# Tuning a nanobody against rat alpha-1B-glycoprotein

The surface this nanobody covered was a patch of beta strands and neighboring loops on an Ig-like V-type domain of rat alpha-1B-glycoprotein. Valines, methionines and aromatic rings made much of it oily, with a few charged side chains among them.

Target sequence: MWSDEKLPAPVLTAEPSSHNLEPGSTVQLRCTAHKAGLRFGLQRQGKPDLVVVQMLNSSGTEAVFELHNISTIDSGNYSCIYMEQAPPFSGSASSEPLELRIN

Starting nanobody: DVQLVESGGGLVQPGGSLRLSCAASGFESRFFTFGWFRQAPGKEREFIGAISGSRGSTYYAISERGRFTISRDNSKNTLYLQMNSLRPEDTAVYYCAAKFLDNPDIENPSSYAFWGQGTLVTVSS

This is the structural model for those sequences.
Amino acid sequence: MWSDEKLPAPVLTAEPSSHNLEPGSTVQLRCTAHKAGLRFGLQRQGKPDLVVVQMLNSSGTEAVFELHNISTIDSGNYSCIYMEQAPPFSGSASSEPLELRIN
Amino acid sequence: DVQLVESGGGLVQPGGSLRLSCAASGFESRFFTFGWFRQAPGKEREFIGAISGSRGSTYYAISERGRFTISRDNSKNTLYLQMNSLRPEDTAVYYCAAKFLDNPDIENPSSYAFWGQGTLVTVSS
Repeated sequence: MWSDEKLPAPVLTAEPSSHNLEPGSTVQLRCTAHKAGLRFGLQRQGKPDLVVVQMLNSSGTEAVFELHNISTIDSGNYSCIYMEQAPPFSGSASSEPLELRIN
Repeated sequence: DVQLVESGGGLVQPGGSLRLSCAASGFESRFFTFGWFRQAPGKEREFIGAISGSRGSTYYAISERGRFTISRDNSKNTLYLQMNSLRPEDTAVYYCAAKFLDNPDIENPSSYAFWGQGTLVTVSS
């Protein structure tokens, strides 16, 4: 019944900016939600669908995923989702996609 | 509420086939791996295989020799275990279970946080 509705989408941002990233550097992907105590999933465009590639628990309202030693193969579209950490484990809509471009 | 409910068990003759279903409700499946286990009388739960809720990829126990196939119906949040060429040794209670995707230990029953009540499969003449 209530499990069919998704919680509000989080916001995904990159630090530094998602454009013109340097190979070999680190980028922080910050996923921010409306409340604390969530489990976050970083999604990447796969075949055929978005695939959760990393997960983090957070005591705050956000999680920071770090990609280290990046290369052109890390370029692509990313988004994030979250879910509650207790029953009914309700999940969110996906964030707006964020394109990483590594030169 | 999260819930796992197995169905489709019953009596089947040796050499026969049976498809078990597992209805998963209340799960955000993108965060879980779903597993099939069985438990014969007097034995510990045995891992059969698993399917990722995110990717849909499958993983089978090393001892599994291709008689069983795990699949998922994307539209119904339902998992299946197709069992072919059944033998009396396959007689057991079959369970579906769910674990969080980030727990890497796929085969260990203690890694699974949620369990169905089981469905009995009896293979006998």

All structures and effects described here came from computation, with nothing measured at the bench. Each variant was built on the best design so far, called the template, and compared with it. Residues are numbered sequentially along each chain, without an antibody numbering scheme.

## L101P

Binder Leu101, in the CDR3 loop, only grazed the target's Met55. Swapping it for proline was predicted to weaken binding, and no reliable pose emerged. With so little contact to lose, the likelier cost was proline's constraint on the loop backbone.

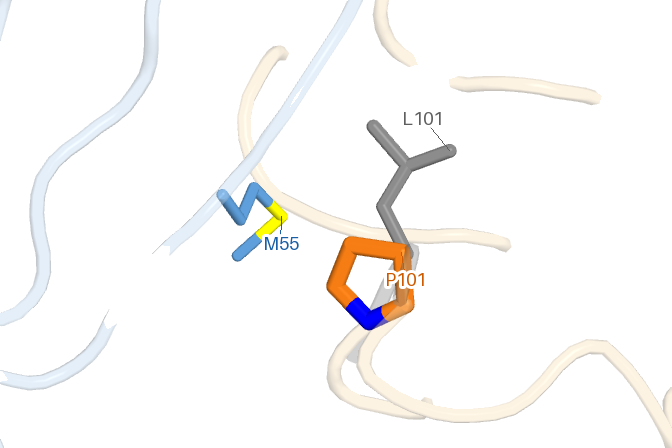
L101P overlaid on the template's pose, with the old side chain gray, the new one orange and target Met55 blue. These views use one predicted model apiece and draw its polar contacts as dashes; a bond that most other predictions lack is treated as absent in the text.

## F31Y

Binder Phe31, in CDR1, nestled against target Arg39, Phe40, Gly41, Met55, Ile81, Tyr82 and Met83. Predicted affinity fell with tyrosine, and the binder's placement became uncertain. A snug, largely nonpolar site may have offered the added hydroxyl neither room nor a partner.

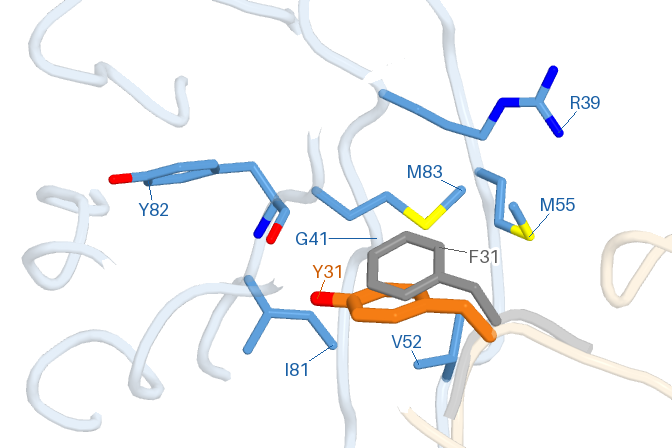
F31Y overlaid on the template's pose among target Arg39, Met55, Ile81 and Met83.

## S54F

In CDR2, the binder's Ser54 formed a hydrogen bond to the backbone of target Val52. Predicted binding was weaker with phenylalanine, which gave no dependable pose. A bulky ring without a polar group was probably a poor match for that backbone.

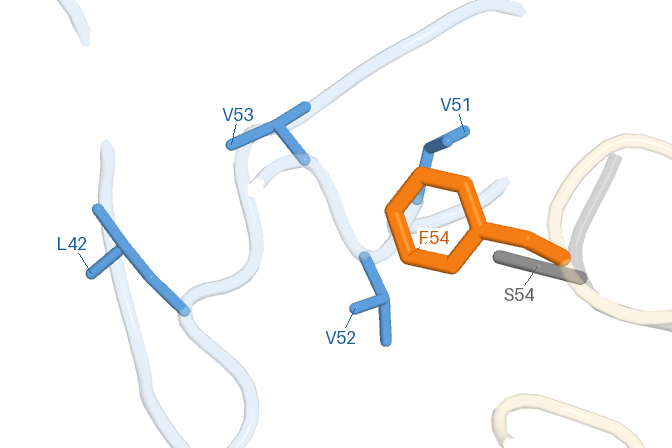
S54F overlaid on the template's pose near target Val51, Val52 and Val53.

## F32L, R55W and F114Y

Binder Phe32, Arg55 and Phe114 rested on target Met83, Val51 and Phe89, respectively. Together, these swaps were predicted to weaken binding. The complex was too uncertain to read new contacts from, and no single swap could be blamed.

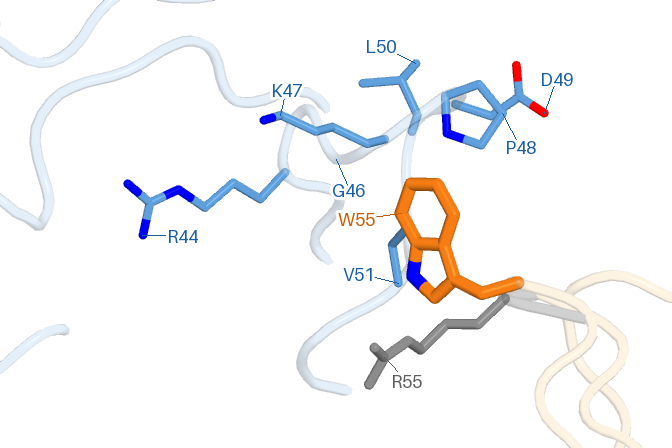
R55W overlaid on the template's pose near target Asp49, Leu50 and Val51.

## R30H, L101I and F114Y

Binder Arg30 lay against target Ile81 and hydrogen-bonded to the backbone of Ser92, though close to the like-charged Lys6. Binder Leu101 brushed target Met55, and binder Phe114 met target Phe89. Predicted affinity fell, leaving no trustworthy pose. Histidine may have lacked arginine's reach, but its effect was not isolated.

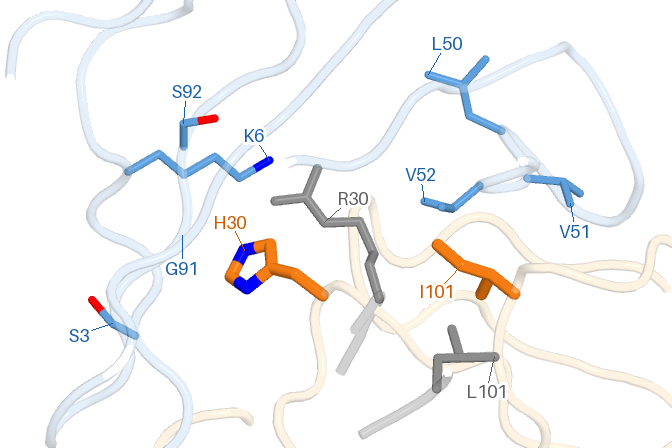
R30H and L101I with target Lys6, Val52 and Ser92.

## G26L, R30K and L101Y

Binder Gly26 and Leu101 skimmed target Pro88 and Met55, while binder Arg30 reached target Ile81 and Ser92. This variant had weaker predicted binding and no settled placement. Keeping a positive charge at position 30 was not enough alongside two larger side chains.

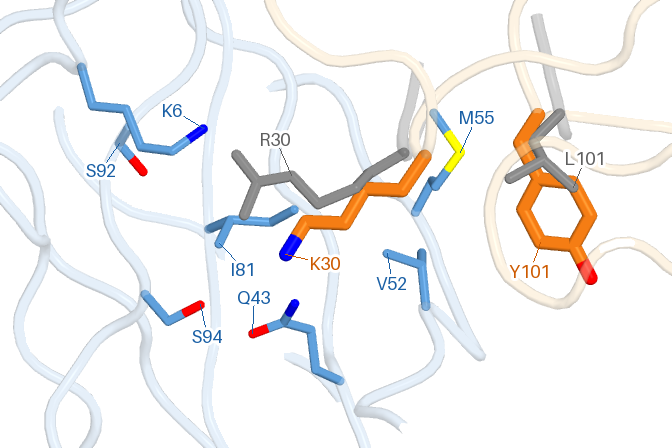
R30K and L101Y overlaid on the template's pose near target Lys6, Met55 and Ile81.

## R30Y

Here only binder Arg30 changed, at its spot beside target Lys6, Ile81 and Ser92. Tyrosine was predicted to weaken binding, and its contacts could not be assigned with confidence. Arginine's flexible reach apparently mattered more than relief from charge repulsion.

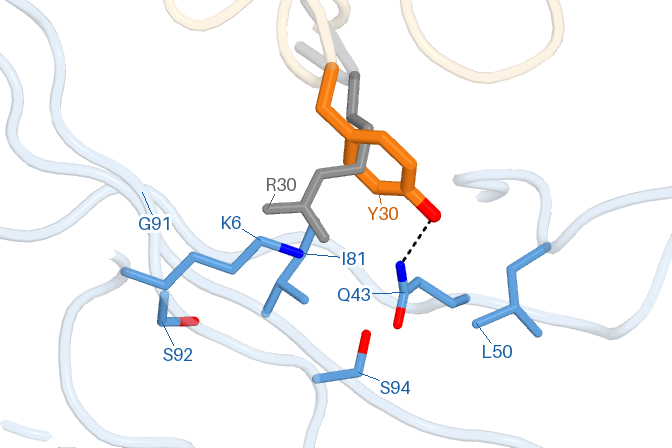
R30Y with target Lys6, Ile81 and Ser92.

## S54G

This swap removed the side chain of binder Ser54, the hydrogen-bond partner of the target's Val52 backbone. Predicted affinity fell, and the pose became unreliable. Glycine may have given up that bond, loosened CDR2, or both.

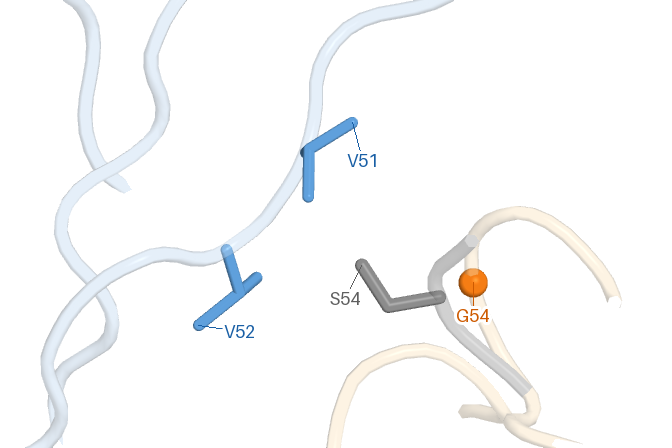
S54G overlaid on the template's pose beside target Val51 and Val52.

## G26H, F31D and F100Q

Binder Gly26 grazed target Pro88, binder Phe31 filled the site around target Ile81, and binder Phe100 pressed against target Arg39, Met83 and Phe89. Predicted binding was weaker, with no convincing complex. Trading two packed rings for polar groups plausibly cost hydrophobic contact.

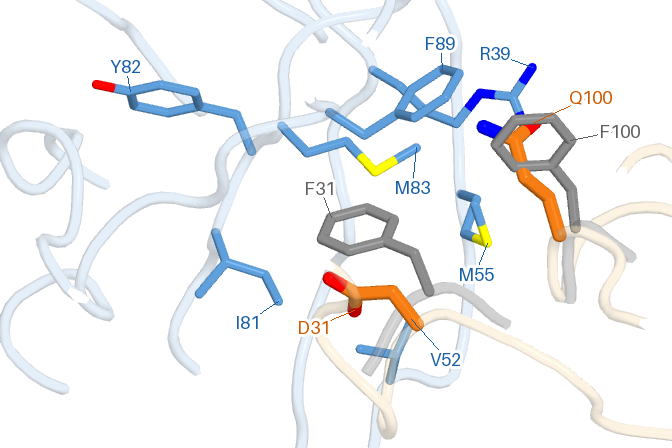
F31D and F100Q overlaid on the template's pose among target Arg39, Ile81, Met83 and Phe89.

## S54G, F100M and D102G

Binder Ser54 bonded to target Val52, and binder Phe100 leaned on target Arg39, Met83 and Phe89. Binder Asp102 made a salt bridge with that arginine and touched target Met55. The combination was predicted to weaken binding and left the pose unresolved. S54G had already hurt alone, so the share of the CDR3 swaps was unclear.

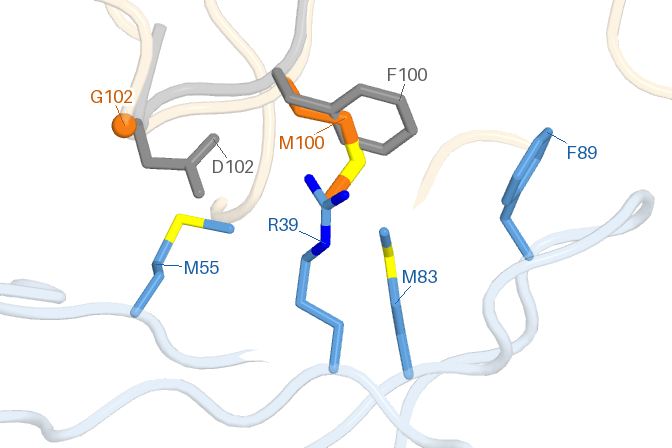
F100M and D102G overlaid on the template's pose near target Arg39, Met55, Met83 and Phe89.

## F31R, F32I and S54G

Binder Phe31 and Phe32 both touched target Met83, while binder Ser54 held the target's Val52 backbone. Predicted affinity fell, and no clear binding mode remained. Among other possible costs, the new arginine would have brought positive charge close to target Arg39.

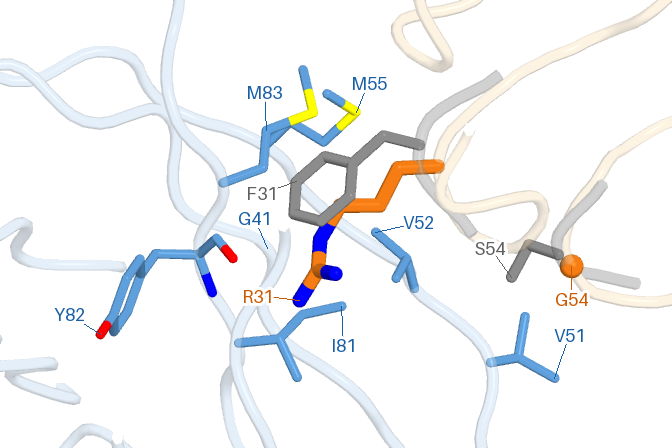
F31R and S54G overlaid on the template's pose near target Val52, Met55, Ile81 and Met83.

## F31L, D102F and F114Y

Binder Phe31 and Asp102 shared target Arg39 and Met55 as partners, and binder Phe114 lay on target Phe89. Predicted binding came out weaker, without a credible pose. Leucine may have underfilled the ring's site, and phenylalanine could not form aspartate's salt bridge, though neither effect was isolated.

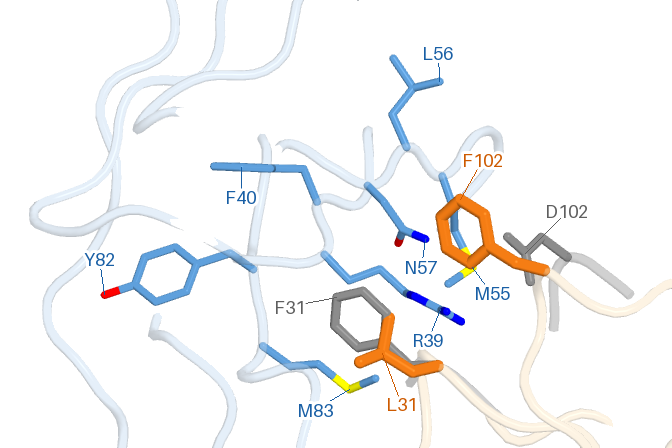
F31L and D102F overlaid on the template's pose near target Arg39, Met55 and Met83.

## G26R, R55Q and L101D

Binder Gly26 and Leu101 lightly touched target Pro88 and Met55, and binder Arg55 rested on target Val51. Predicted affinity was essentially unchanged, so the starting design remained the template.

The new Arg26 only brushed target Met1 and Pro88. Binder Gln55 bonded to the target's Val52 backbone and binder Asp101 met target Met55, while binder Ser54 and Asp102 lost those same contacts. The gains and losses may simply have canceled.

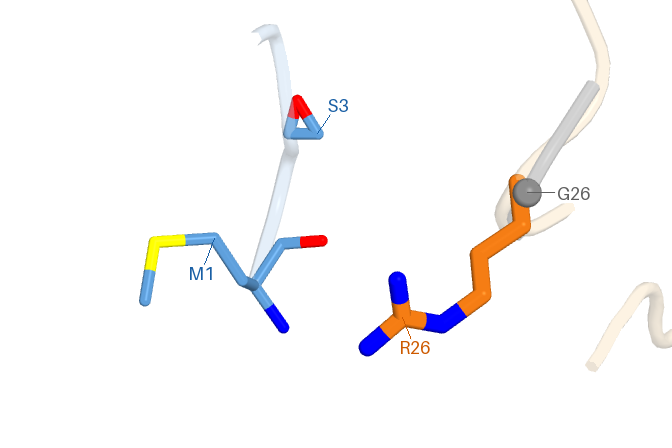
G26R with target Met1 and Ser3.

## R55K, F100L and F114V

Binder Arg55 touched target Val51, while binder Phe100 and Phe114 both met target Phe89. These swaps were predicted to weaken binding, and the binder could not be placed reliably. Smaller aliphatic side chains perhaps covered the target's ring less well.

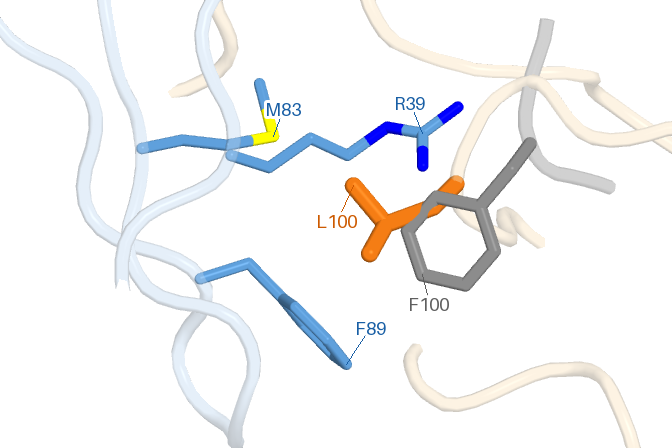
F100L with target Arg39, Met83 and Phe89.

## S54N

Asparagine replaced binder Ser54, whose contact was the hydrogen bond to the target's Val52 backbone. Predicted affinity rose, and this variant became the template.

Asn54 kept the bond and also settled against target Val51 and Val52, suggesting that a modestly larger polar group could do both jobs. Elsewhere, binder Asp1 gained contact with target Pro88 and binder Lys76 formed a salt bridge with target Asp49, although binder Arg30 lost its bond to target Ser92.

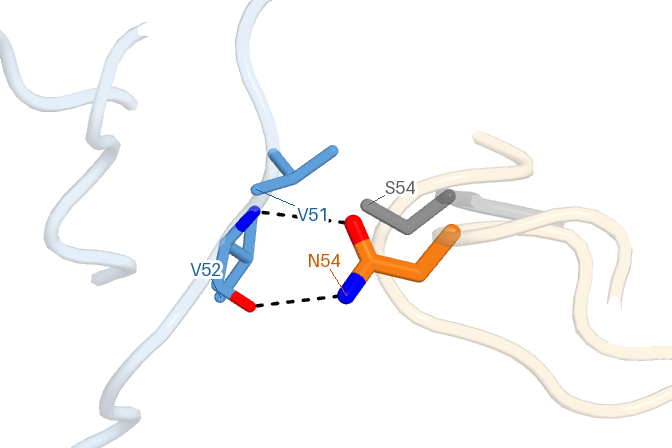
S54N with target Val51 and Val52.

## N54S, R55D and F114Y

In the new template, binder Asn54 engaged target Val51 and Val52, binder Arg55 only skimmed target Val51 and Val53, and binder Phe114 lay on target Phe89. Predicted binding was far stronger, and all three swaps were carried forward.

The restored Ser54 kept the backbone bond, Asp55 rested on target Val51, and Tyr114 covered target Pro87 as well as Phe89. Binder Val2 also reached target Pro87, binder Glu28 met target Met83, and binder Gly26 gained a backbone-to-backbone hydrogen bond with target Phe89.

In exchange, binder Asp1 and Leu101 lost their packing against target Pro88 and Met55, and binder Asp102 lost its salt bridge to target Arg39. A closer fit around the target's Phe89 loop may have outweighed those losses, but no swap could be credited alone.

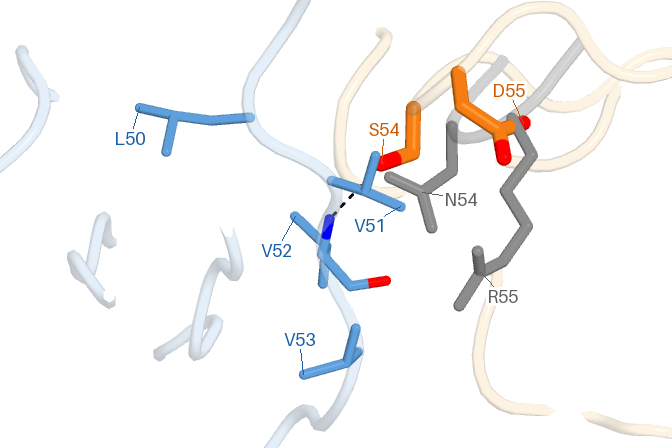
N54S and R55D with target Leu50, Val51, Val52 and Val53.

## F31W, L101I and D102Y

Binder Phe31 still occupied its site on the target's strands, while binder Leu101 and Asp102 touched target Val52 and Met55. Predicted affinity fell sharply, with no dependable pose. Tryptophan may have been too large for the site, although the CDR3 swaps could also have contributed.

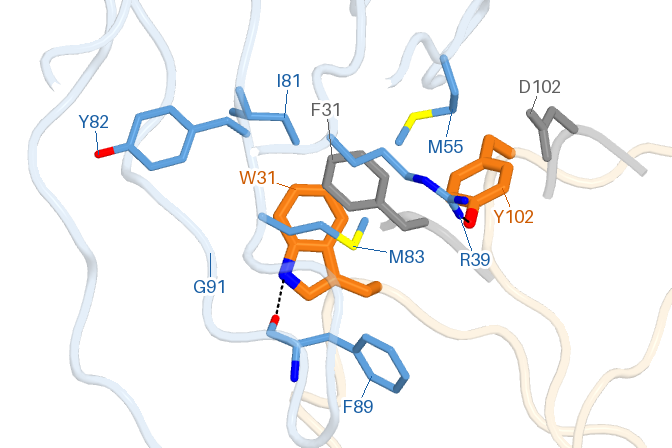
F31W and D102Y with target Arg39, Met55, Ile81 and Met83.

## R30T

In this template, binder Arg30 lay on target Ile81 near Lys6 and once more bonded to the Ser92 backbone. Threonine was predicted to weaken binding.

Thr30 only grazed target Val52 and Ile81, probably because it was too short to stand in for arginine. Binder Glu28 also lost its packing against target Phe89. The salt bridge from binder Asp102 to target Arg39 returned but did not make up the difference.

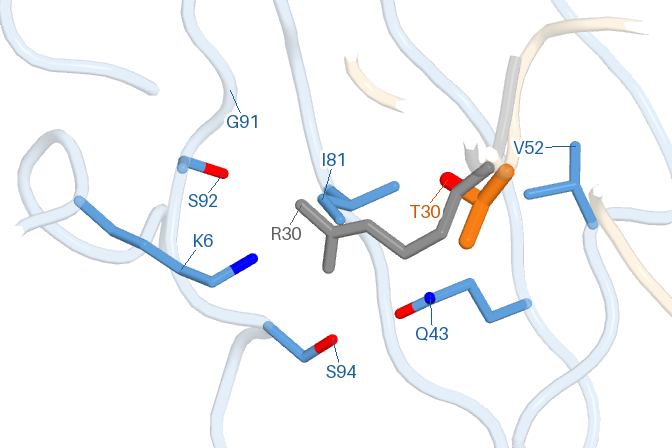
R30T with target Lys6, Val52, Ile81 and Ser92.

## F27T, R30S and S54T

Binder Phe27 brushed target Phe89, binder Arg30 reached target Ile81 and Ser92, and binder Ser54 bonded to target Val52. Predicted binding was much weaker, and the template was kept. No reliable pose showed why, though shortening Arg30 and removing a ring that may have supported CDR1 were plausible costs.

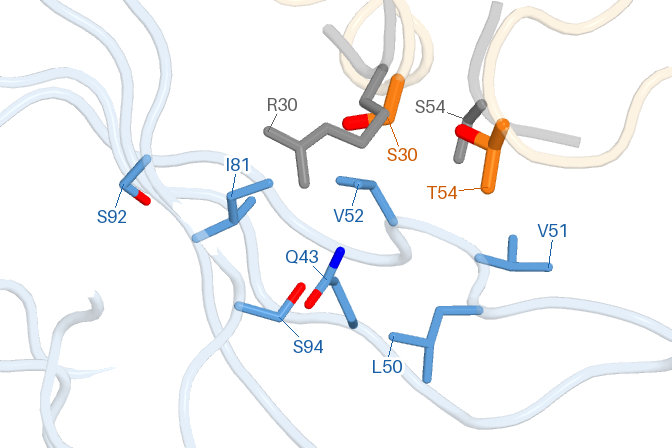
R30S and S54T with target Val51, Val52, Ile81 and Ser92.

## The resulting design

The best design came from the N54S, R55D and F114Y variant. Because position 54 had returned to serine, it differed from the start only by R55D and F114Y. Its predicted binding was far stronger than the start's, and its interface was modelled with moderate confidence.

Final nanobody: DVQLVESGGGLVQPGGSLRLSCAASGFESRFFTFGWFRQAPGKEREFIGAISGSDGSTYYAISERGRFTISRDNSKNTLYLQMNSLRPEDTAVYYCAAKFLDNPDIENPSSYAYWGQGTLVTVSS

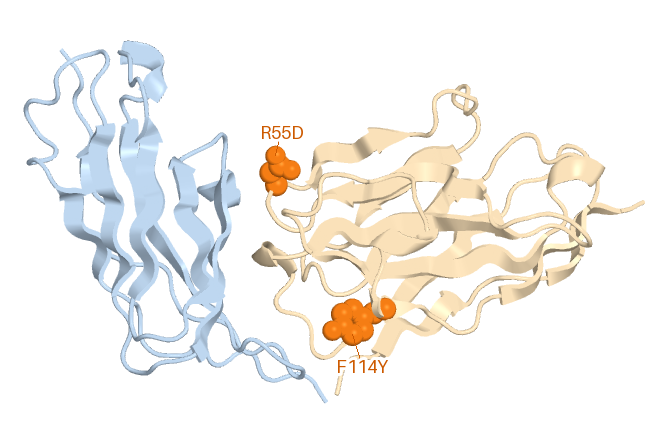
The final complex, with the target pale blue, the binder pale orange and the R55D and F114Y side chains as orange spheres.

## What this target wants from a binder

The predictions favored an aromatic core, with binder Phe31 on the strands and Phe32 and Phe100 against target Met83 and Phe89. Even tyrosine was disfavored at position 31, while the other two rings were changed only in combinations. Binder Tyr114, over target Pro87 and Phe89, and binder Asp55, beside target Val51, were favored as a pair.

Around that core, the models preferred a long arginine at binder position 30, despite nearby target Lys6, and a compact hydrogen-bonding serine or asparagine at position 54. The salt bridge to target Arg39 appeared dispensable.

The predictions argued against proline at binder position 101, glycine or phenylalanine at 54, and tyrosine or threonine at 30. Every variant that replaced one of the three core phenylalanines also had weaker predicted binding.